Engineer: The target is the FDX-ACB domain of the phenylalanine--tRNA ligase beta subunit from Prochlorococcus marinus. Its site consists largely of loops, with adjoining strand and helix residues, and the binder is an antibody Fv.

Target sequence: PTVPAMELDLAVIVSKECSCSDLIQAIRKAGKPLLEHVELIDRFEGGQLDPYSCSQAFRLRYRSKDRTLSEDKVNPIHEKVRQALVKQFSAELR

Starting binder: VH: QVQLQESGPGLVKPSQTLSLTCSFSGFSASAGDFRVGWIRQPSGKGLEWLAHISFKDTKLYNPSLKSRLTISKDTSKNQVSLKITSVTAADTAVYFCARIKAFNAAFGSWGQGTLVTVSS VL: DIQMTQSTSSLSASVGDRVTITCRASQSIGSNLNWYQQKPGKAVKLLIYWASTLESGVPSRFSGSGSGTDYTLTISSLQQEDFATYFCQQGYSESPTFGQGTKLEIK

Here is the predicted structure of the unmutated complex.
Amino acid sequence: PTVPAMELDLAVIVSKECSCSDLIQAIRKAGKPLLEHVELIDRFEGGQLDPYSCSQAFRLRYRSKDRTLSEDKVNPIHEKVRQALVKQFSAELR
Amino acid sequence: QVQLQESGPGLVKPSQTLSLTCSFSGFSASAGDFRVGWIRQPSGKGLEWLAHISFKDTKLYNPSLKSRLTISKDTSKNQVSLKITSVTAADTAVYFCARIKAFNAAFGSWGQGTLVTVSS
Amino acid sequence: DIQMTQSTSSLSASVGDRVTITCRASQSIGSNLNWYQQKPGKAVKLLIYWASTLESGVPSRFSGSGSGTDYTLTISSLQQEDFATYFCQQGYSESPTFGQGTKLEIK
């Protein structure tokens, strides 16, 4: 049996040239130690986005080895993840 | 402080190649939102986009001029260059480089421009 | 190729006037329409992007509106420093295009 996870979604606008794998790698690095899984859940071009950009959305699953997480434990790490994308990829957060 | 400055030859003879350099500071050619382009303006006339280049070296050119244009960048020097081959008097203009604003497709920061005259 | 048309090439006005400059696109551009100010001897300045969003540092007397194919730039109370040429530009396609400009002159 495992301790319950906390799932948070994250959407960013980045250059079309940014691969989801590069973003996932940065998310995994910044999300240590609590982030156990990240997956792309949506990718979008067009609409109100300029012609050089896309939106990518990810689902992040946070889990502790031995205790149920609270928002006050996860939110600082999730914010670190958000800021890593801004710094490394010049991402716009949604 | 984002700054861009154009450098060019001033005077070019017909049929020669015009070479322009944009040097910039306050942002990096390695940034994931990097995109810099060239726009020109003949005397008393409107603005015409020529080309732009991204951080991953994706190059887009004005279709009506594409066969004569080459854009490139030197990431280590924070420079973007444009060459226009086989120039004529119609290429006489002020040439601007400009940073395309992240996620807006707007030219957010411009150089002061450099005049290039094509004359015999 | 998306053509941008500014039907008025020159406009005369006095300090304090409300001024409207128009721009028409040859097809719908999804409100991806930018406005620029150009003065002799100065760098071109972005004023408004996405039709109505004011660029940082631009005075609030400037505003933009429009959708689809028809866009306007409004200066609510013209100041001495606003005499310049104004250009629209579509950012909808990968190949940006500009209107031919509207020169705003002192009456």

Analyst: Every structure and verdict on binding here comes from prediction, not measurement. H: and L: mark the binder's heavy and light chains, each numbered sequentially, and unprefixed residues are the target's. Each mutant is compared with the parent sequence, the best design so far.

Engineer: What does L:glutamate 94 to asparagine do?

Analyst: It is predicted to destabilize the complex greatly. L:Glu94 forms a salt bridge with Lys16, packs against Tyr52 and hydrogen-bonds to that tyrosine through its own backbone. The mutant has no reliable pose, but losing the charge is a plausible cause.

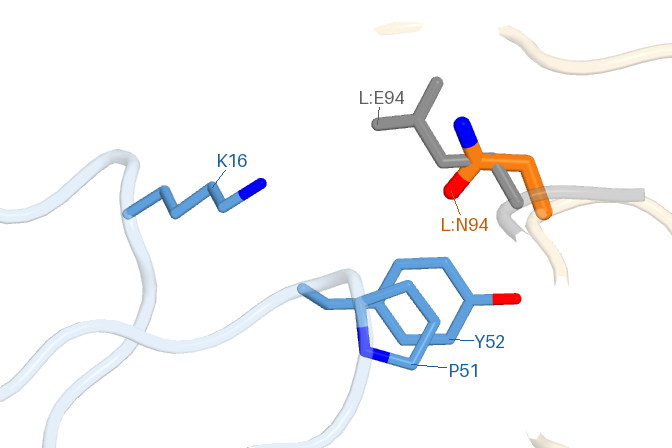
L:glutamate 94 to asparagine near Lys16, Pro51 and Tyr52, with the old side chain gray, the new one orange and target residues blue. In every panel, a dashed line is a polar contact in that particular model; the description keeps to bonds found in a majority of the models.

Engineer: And H:glycine 32 to alanine?

Analyst: This is predicted to improve binding, and it becomes the parent sequence. Glycine only grazes Ser15, Phe89 and Ser90, whereas alanine rests against Phe89, probably adding useful nonpolar contact. The H:Lys56 backbone also gains a hydrogen bond to Glu17.

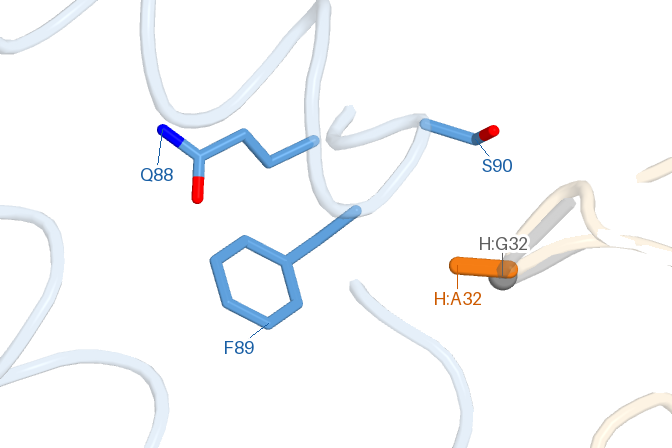
H:glycine 32 to alanine, with Gln88, Phe89 and Ser90.

Engineer: What about H:lysine 56 to phenylalanine?

Analyst: The mutant is far less likely to bind, by the model. Lysine lies against Glu17 and hydrogen-bonds with it. No dependable pose emerges for phenylalanine, whose ring presumably suits this acidic neighbor less than a flexible, positive side chain.

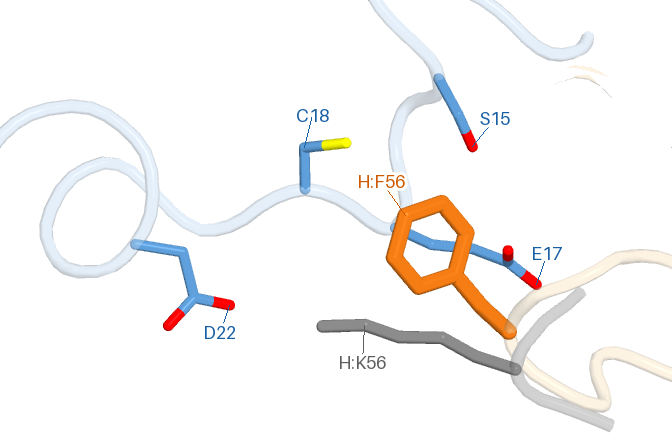
H:lysine 56 to phenylalanine, overlaid on the parent pose near Ser15, Glu17, Cys18 and Asp22.

Engineer: Suppose H:serine 54 to threonine comes with L:glycine 91 to tyrosine?

Analyst: Together they are predicted to impair binding. Threonine keeps the hydrogen bond to Glu17 and adds packing, while tyrosine presses on Asp50 and Pro51, where glycine only brushes Pro51. However, H:His52 loses its hydrogen bond to Tyr52, H:Ala105 its packing with Pro51, and L:Trp50 its packing with Leu49. The added bulk may displace neighbors.

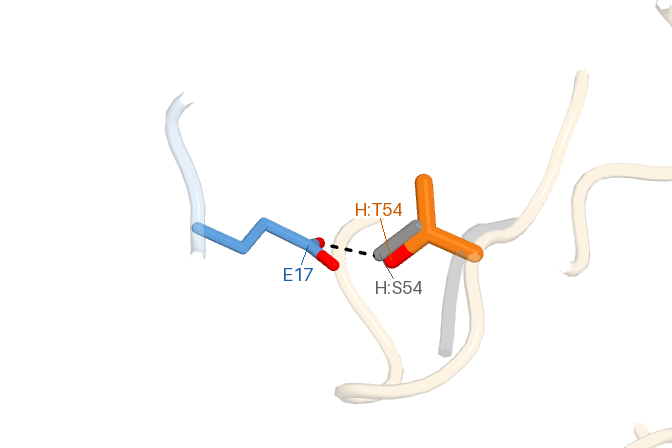
H:serine 54 to threonine beside Glu17.

Engineer: How about L:asparagine 32 to glycine with L:tyrosine 92 to phenylalanine?

Analyst: That pair is predicted to destabilize the complex. Both original residues skim the target; glycine makes no lasting contact and phenylalanine remains peripheral. The pose shifts, adding heavy-chain contacts with Glu17, Cys18 and Phe89 but costing others, including the bond from H:Lys56 to the Glu17 backbone. Neither mutation can be blamed alone.

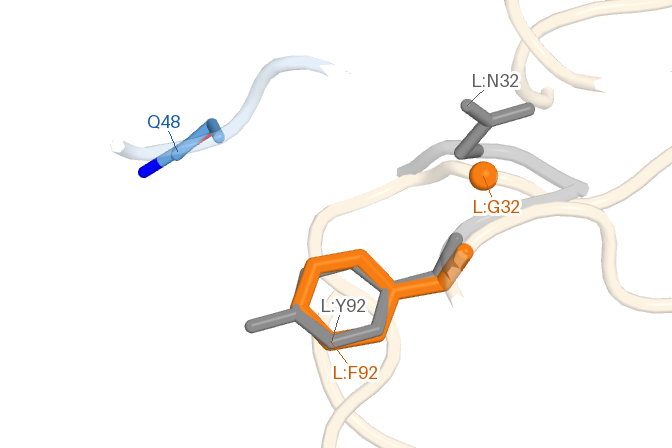
L:tyrosine 92 to phenylalanine and L:asparagine 32 to glycine near Gln48, with the old binder overlaid on the new pose.

Engineer: And H:isoleucine 100 to leucine with L:glutamate 94 to valine?

Analyst: They are predicted to impair binding severely. Leucine meets Tyr52 more fully than isoleucine, and valine preserves glutamate's Tyr52 contacts. But the Lys16 salt bridge disappears, as does the hydrogen bond from H:His52 to Tyr52. Those polar losses probably outweigh the packing.

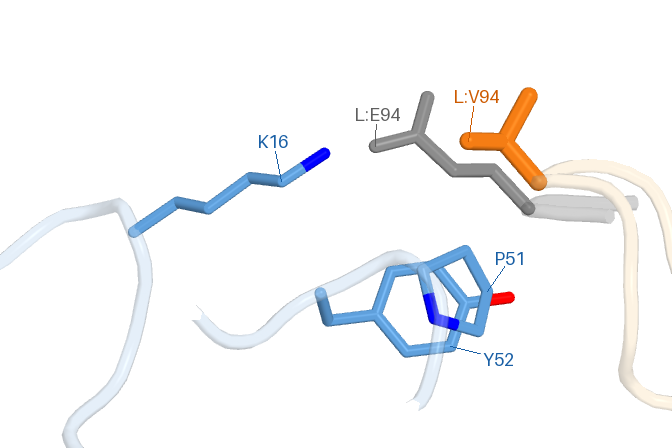
L:glutamate 94 to valine, with Lys16, Pro51 and Tyr52.

Engineer: What happens with H:aspartate 33 to leucine?

Analyst: By the model, binding becomes much less likely. Aspartate sits against Ser90, and the mutant cannot be placed with confidence. A larger, nonpolar group may fit poorly beside that small polar residue.

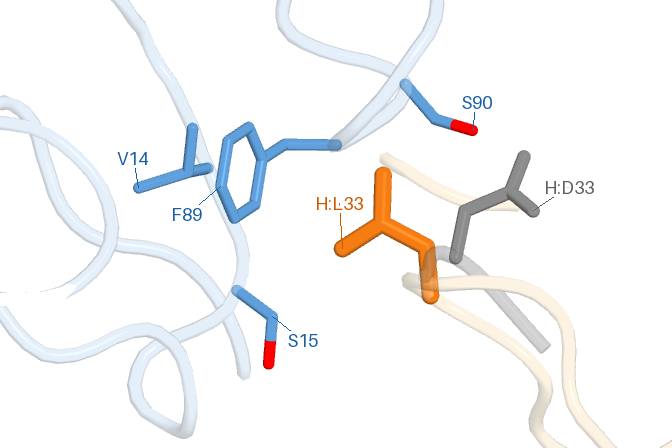
H:aspartate 33 to leucine among Val14, Ser15, Phe89 and Ser90.

Engineer: And H:alanine 105 to leucine plus L:glycine 91 to leucine?

Analyst: Strong destabilization of the complex is predicted. Alanine nestles against Pro51 and Tyr52, and glycine just reaches Pro51. Two leucines could crowd this loop, though the mutant's pose is uncertain and their effects cannot be separated.

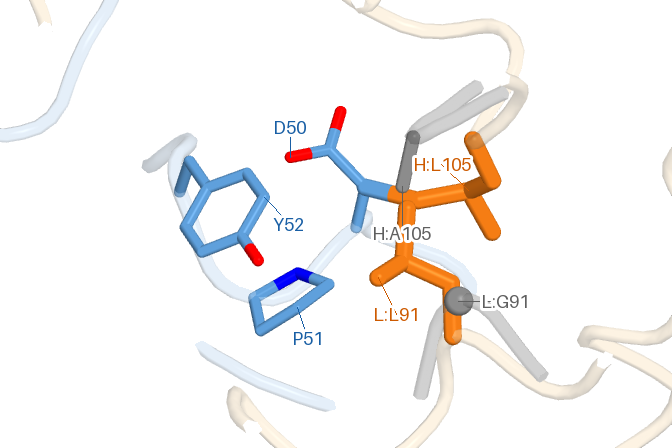
H:alanine 105 to leucine and L:glycine 91 to leucine, with Asp50, Pro51 and Tyr52.

Engineer: What of H:alanine 32 to arginine with H:histidine 52 to asparagine?

Analyst: The pair is predicted to stabilize the complex, and both mutations enter the parent sequence. Arginine lies against Phe89 as alanine does. Asparagine keeps histidine's hydrogen bond to Tyr52 without its packing. These contacts do not explain the gain or show which mutation supplies it.

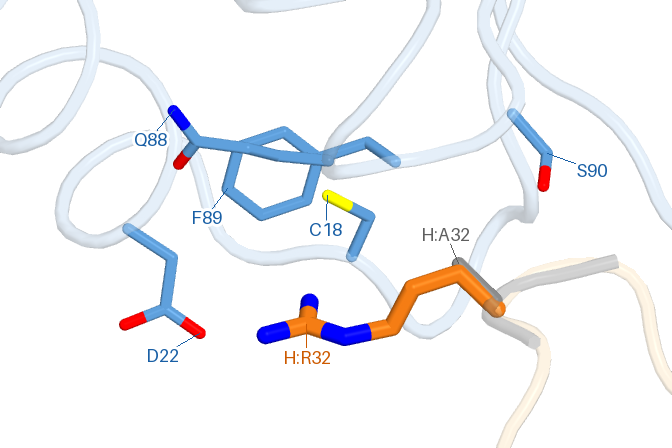
H:alanine 32 to arginine, with Cys18, Asp22, Gln88, Phe89 and Ser90.

Engineer: How does L:glycine 91 to asparagine fare?

Analyst: It is predicted to impair binding. Either residue only brushes Pro51, and H:Ala105 gains contact with Asp50, so the contacts offer no clear cause. Taken with the tyrosine and leucine mutants, this suggests a position that prefers no side chain.

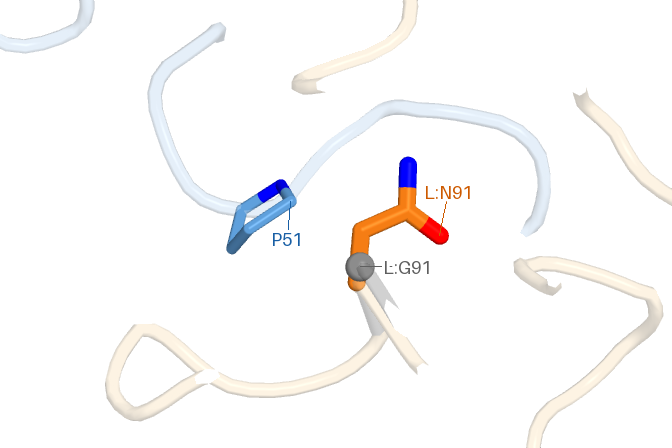
L:glycine 91 to asparagine beside Pro51.

Engineer: And H:aspartate 33 to glutamine?

Analyst: This mutant is far less likely to bind, by the model, and has no trustworthy pose. Since glutamine is polar, polarity alone seems insufficient beside Ser90. Aspartate's charge or compact size may matter.

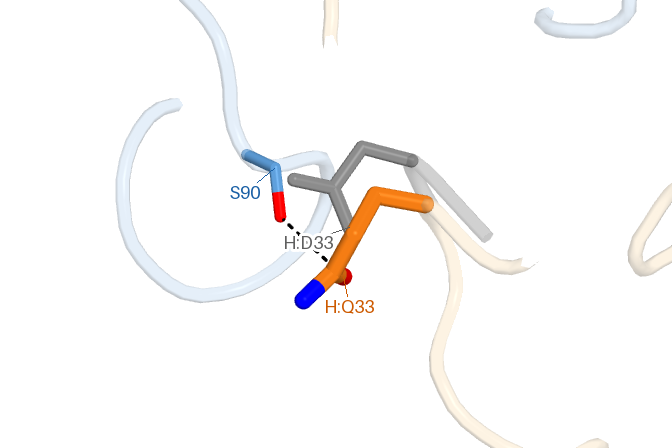
H:aspartate 33 to glutamine beside Ser90.

Engineer: What about L:tryptophan 50 to serine?

Analyst: It is predicted to destabilize the complex sharply. The broad ring covers Gln48, Leu49 and Asp50, while serine holds no persistent contact and is probably too small to reach that loop.

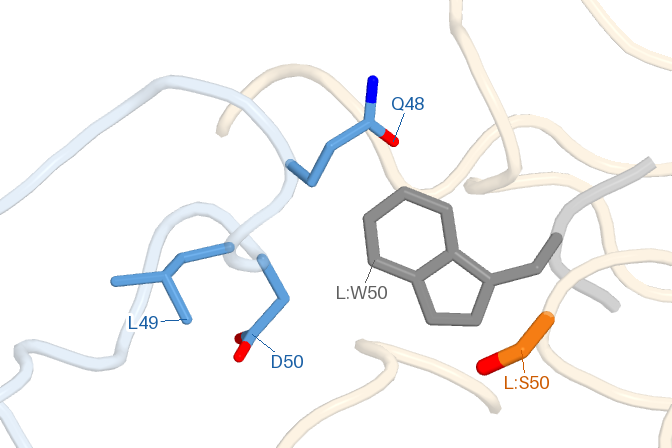
L:tryptophan 50 to serine, with Gln48, Leu49 and Asp50.

Engineer: And L:glutamate 94 to tryptophan?

Analyst: Predicted binding is badly impaired, with no settled pose. Glutamate pairs with Lys16 and leans on Tyr52. Tryptophan offers more surface, which apparently cannot replace the charge.

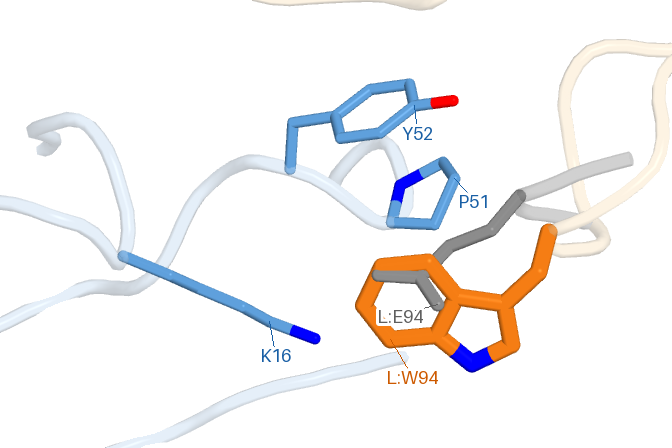
L:glutamate 94 to tryptophan near Lys16, Pro51 and Tyr52.

Engineer: What does H:asparagine 52 to tyrosine do?

Analyst: It is predicted to destabilize the complex greatly. Packing replaces the hydrogen bond to the target's Tyr52, and H:Ile100 loses its own packing there. Asp50 gains a salt bridge with H:Arg35 and a bond to the H:Asn104 backbone, but these seem not to compensate. The hydrogen bond that histidine and asparagine both make probably matters.

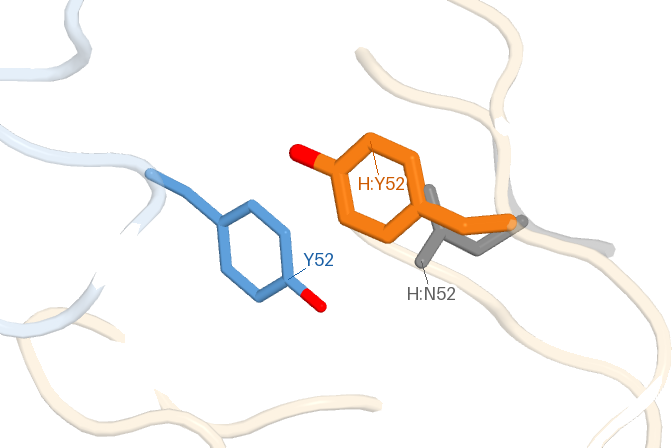
H:asparagine 52 to tyrosine beside the target's Tyr52.

Engineer: How about H:threonine 58 to glutamate?

Analyst: The model makes binding far less likely. Threonine hydrogen-bonds to Glu17. The mutant's pose is unresolved, but exchanging a hydroxyl for a negative charge could repel that residue.

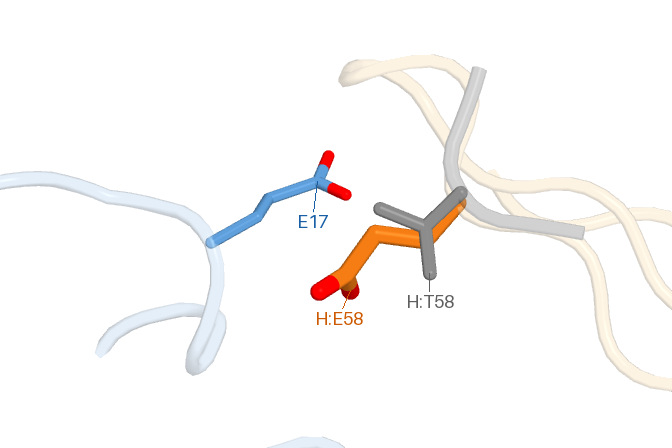
H:threonine 58 to glutamate, overlaid on the parent pose beside Glu17.

Engineer: And L:glutamate 94 to aspartate?

Analyst: It is predicted to impair binding severely, leaving no reliable pose. Aspartate keeps the charge but is a carbon shorter, so the Lys16 salt bridge may need glutamate's reach as well.

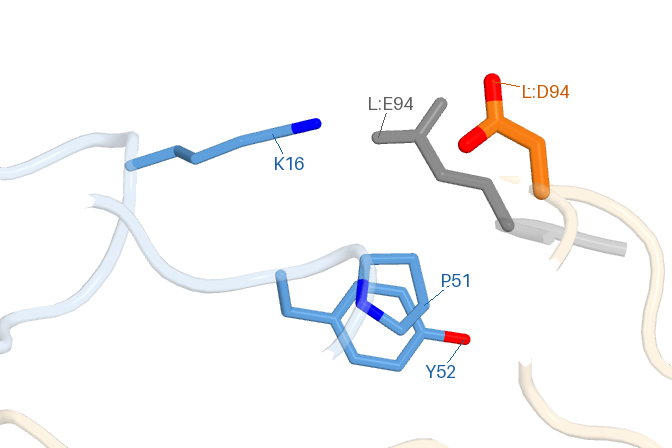
L:glutamate 94 to aspartate, overlaid on the parent pose near Lys16, Pro51 and Tyr52.

Engineer: What happens with H:asparagine 104 to serine?

Analyst: The mutant is more likely to bind, by the model, and becomes the parent sequence. Both residues only graze Asp50, and L:Glu94 stops packing against Tyr52, so the contacts leave the gain unexplained.

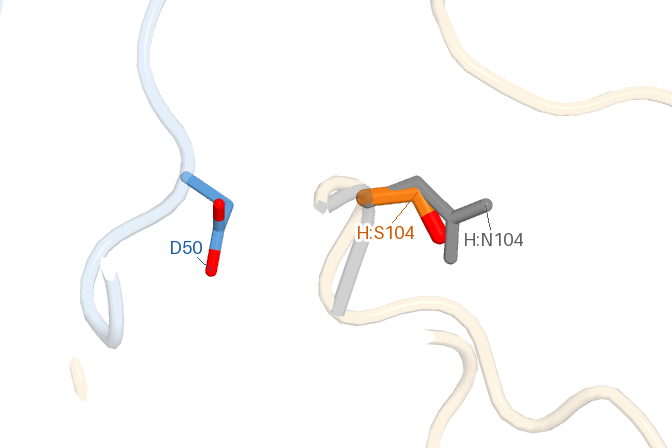
H:asparagine 104 to serine beside Asp50.

Engineer: And H:leucine 60 to histidine with H:phenylalanine 103 to histidine?

Analyst: Predicted binding is essentially unchanged, so the parent sequence stays. H:His60 retains the packing with Tyr52. H:His103 retains that with Ile13 and Glu92 and adds a hydrogen bond to the Ser90 backbone. Other gains include a salt bridge from H:Arg32 to Asp22, while H:Ile100 loses its packing with Tyr52. Extra polar contacts may merely repay the cost of shedding water.

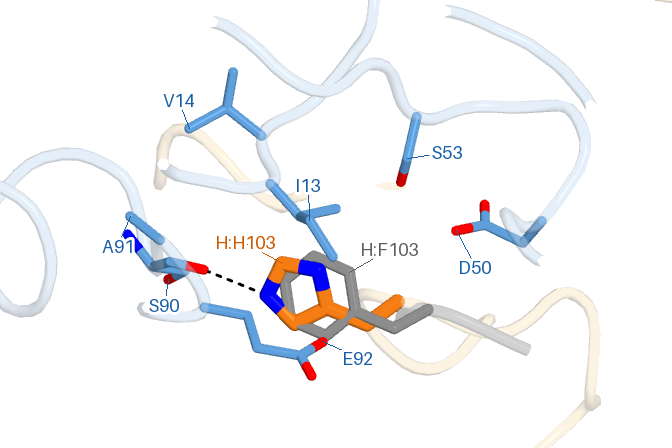
H:phenylalanine 103 to histidine, with surrounding residues including Ile13, Ser90 and Glu92.

Engineer: Which design is best overall?

Analyst: The one carrying H:glycine 32 to arginine, H:histidine 52 to asparagine and H:asparagine 104 to serine. It is predicted to bind far better than the start, with a confidently modelled interface.

Final binder: VH: QVQLQESGPGLVKPSQTLSLTCSFSGFSASARDFRVGWIRQPSGKGLEWLANISFKDTKLYNPSLKSRLTISKDTSKNQVSLKITSVTAADTAVYFCARIKAFSAAFGSWGQGTLVTVSS VL: DIQMTQSTSSLSASVGDRVTITCRASQSIGSNLNWYQQKPGKAVKLLIYWASTLESGVPSRFSGSGSGTDYTLTISSLQQEDFATYFCQQGYSESPTFGQGTKLEIK

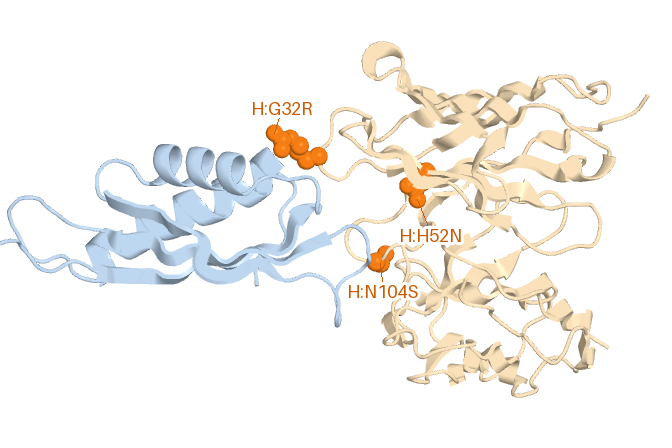
The whole final complex, with the target pale blue, the binder pale orange and side chains that differ from the start as orange spheres.

Engineer: What does this target want from a binder?

Analyst: The predictions favor L:Glu94 facing Lys16, with both its charge and its length, and a broad ring at L:Trp50 against Leu49 and Asp50. Around Glu17 they favor the hydrogen-bond donors H:Ser54, H:Lys56 and H:Thr58. Tyr52 takes a hydrogen bond from H:Asn52 amid packing from H:Arg35, H:Leu60, H:Ile100 and H:Ala105. They also favor a side chain reaching Phe89, as H:Arg32 does, H:Asp33 beside Ser90, and the small H:Ser104, while H:Phe103 covers Ile13 and Glu92.

They argue against adding bulk near Pro51, especially at L:Gly91, putting an aromatic ring in place of H:Lys56 or an acid in place of H:Thr58, and trading the polar contacts with Lys16 or Tyr52 for packing alone.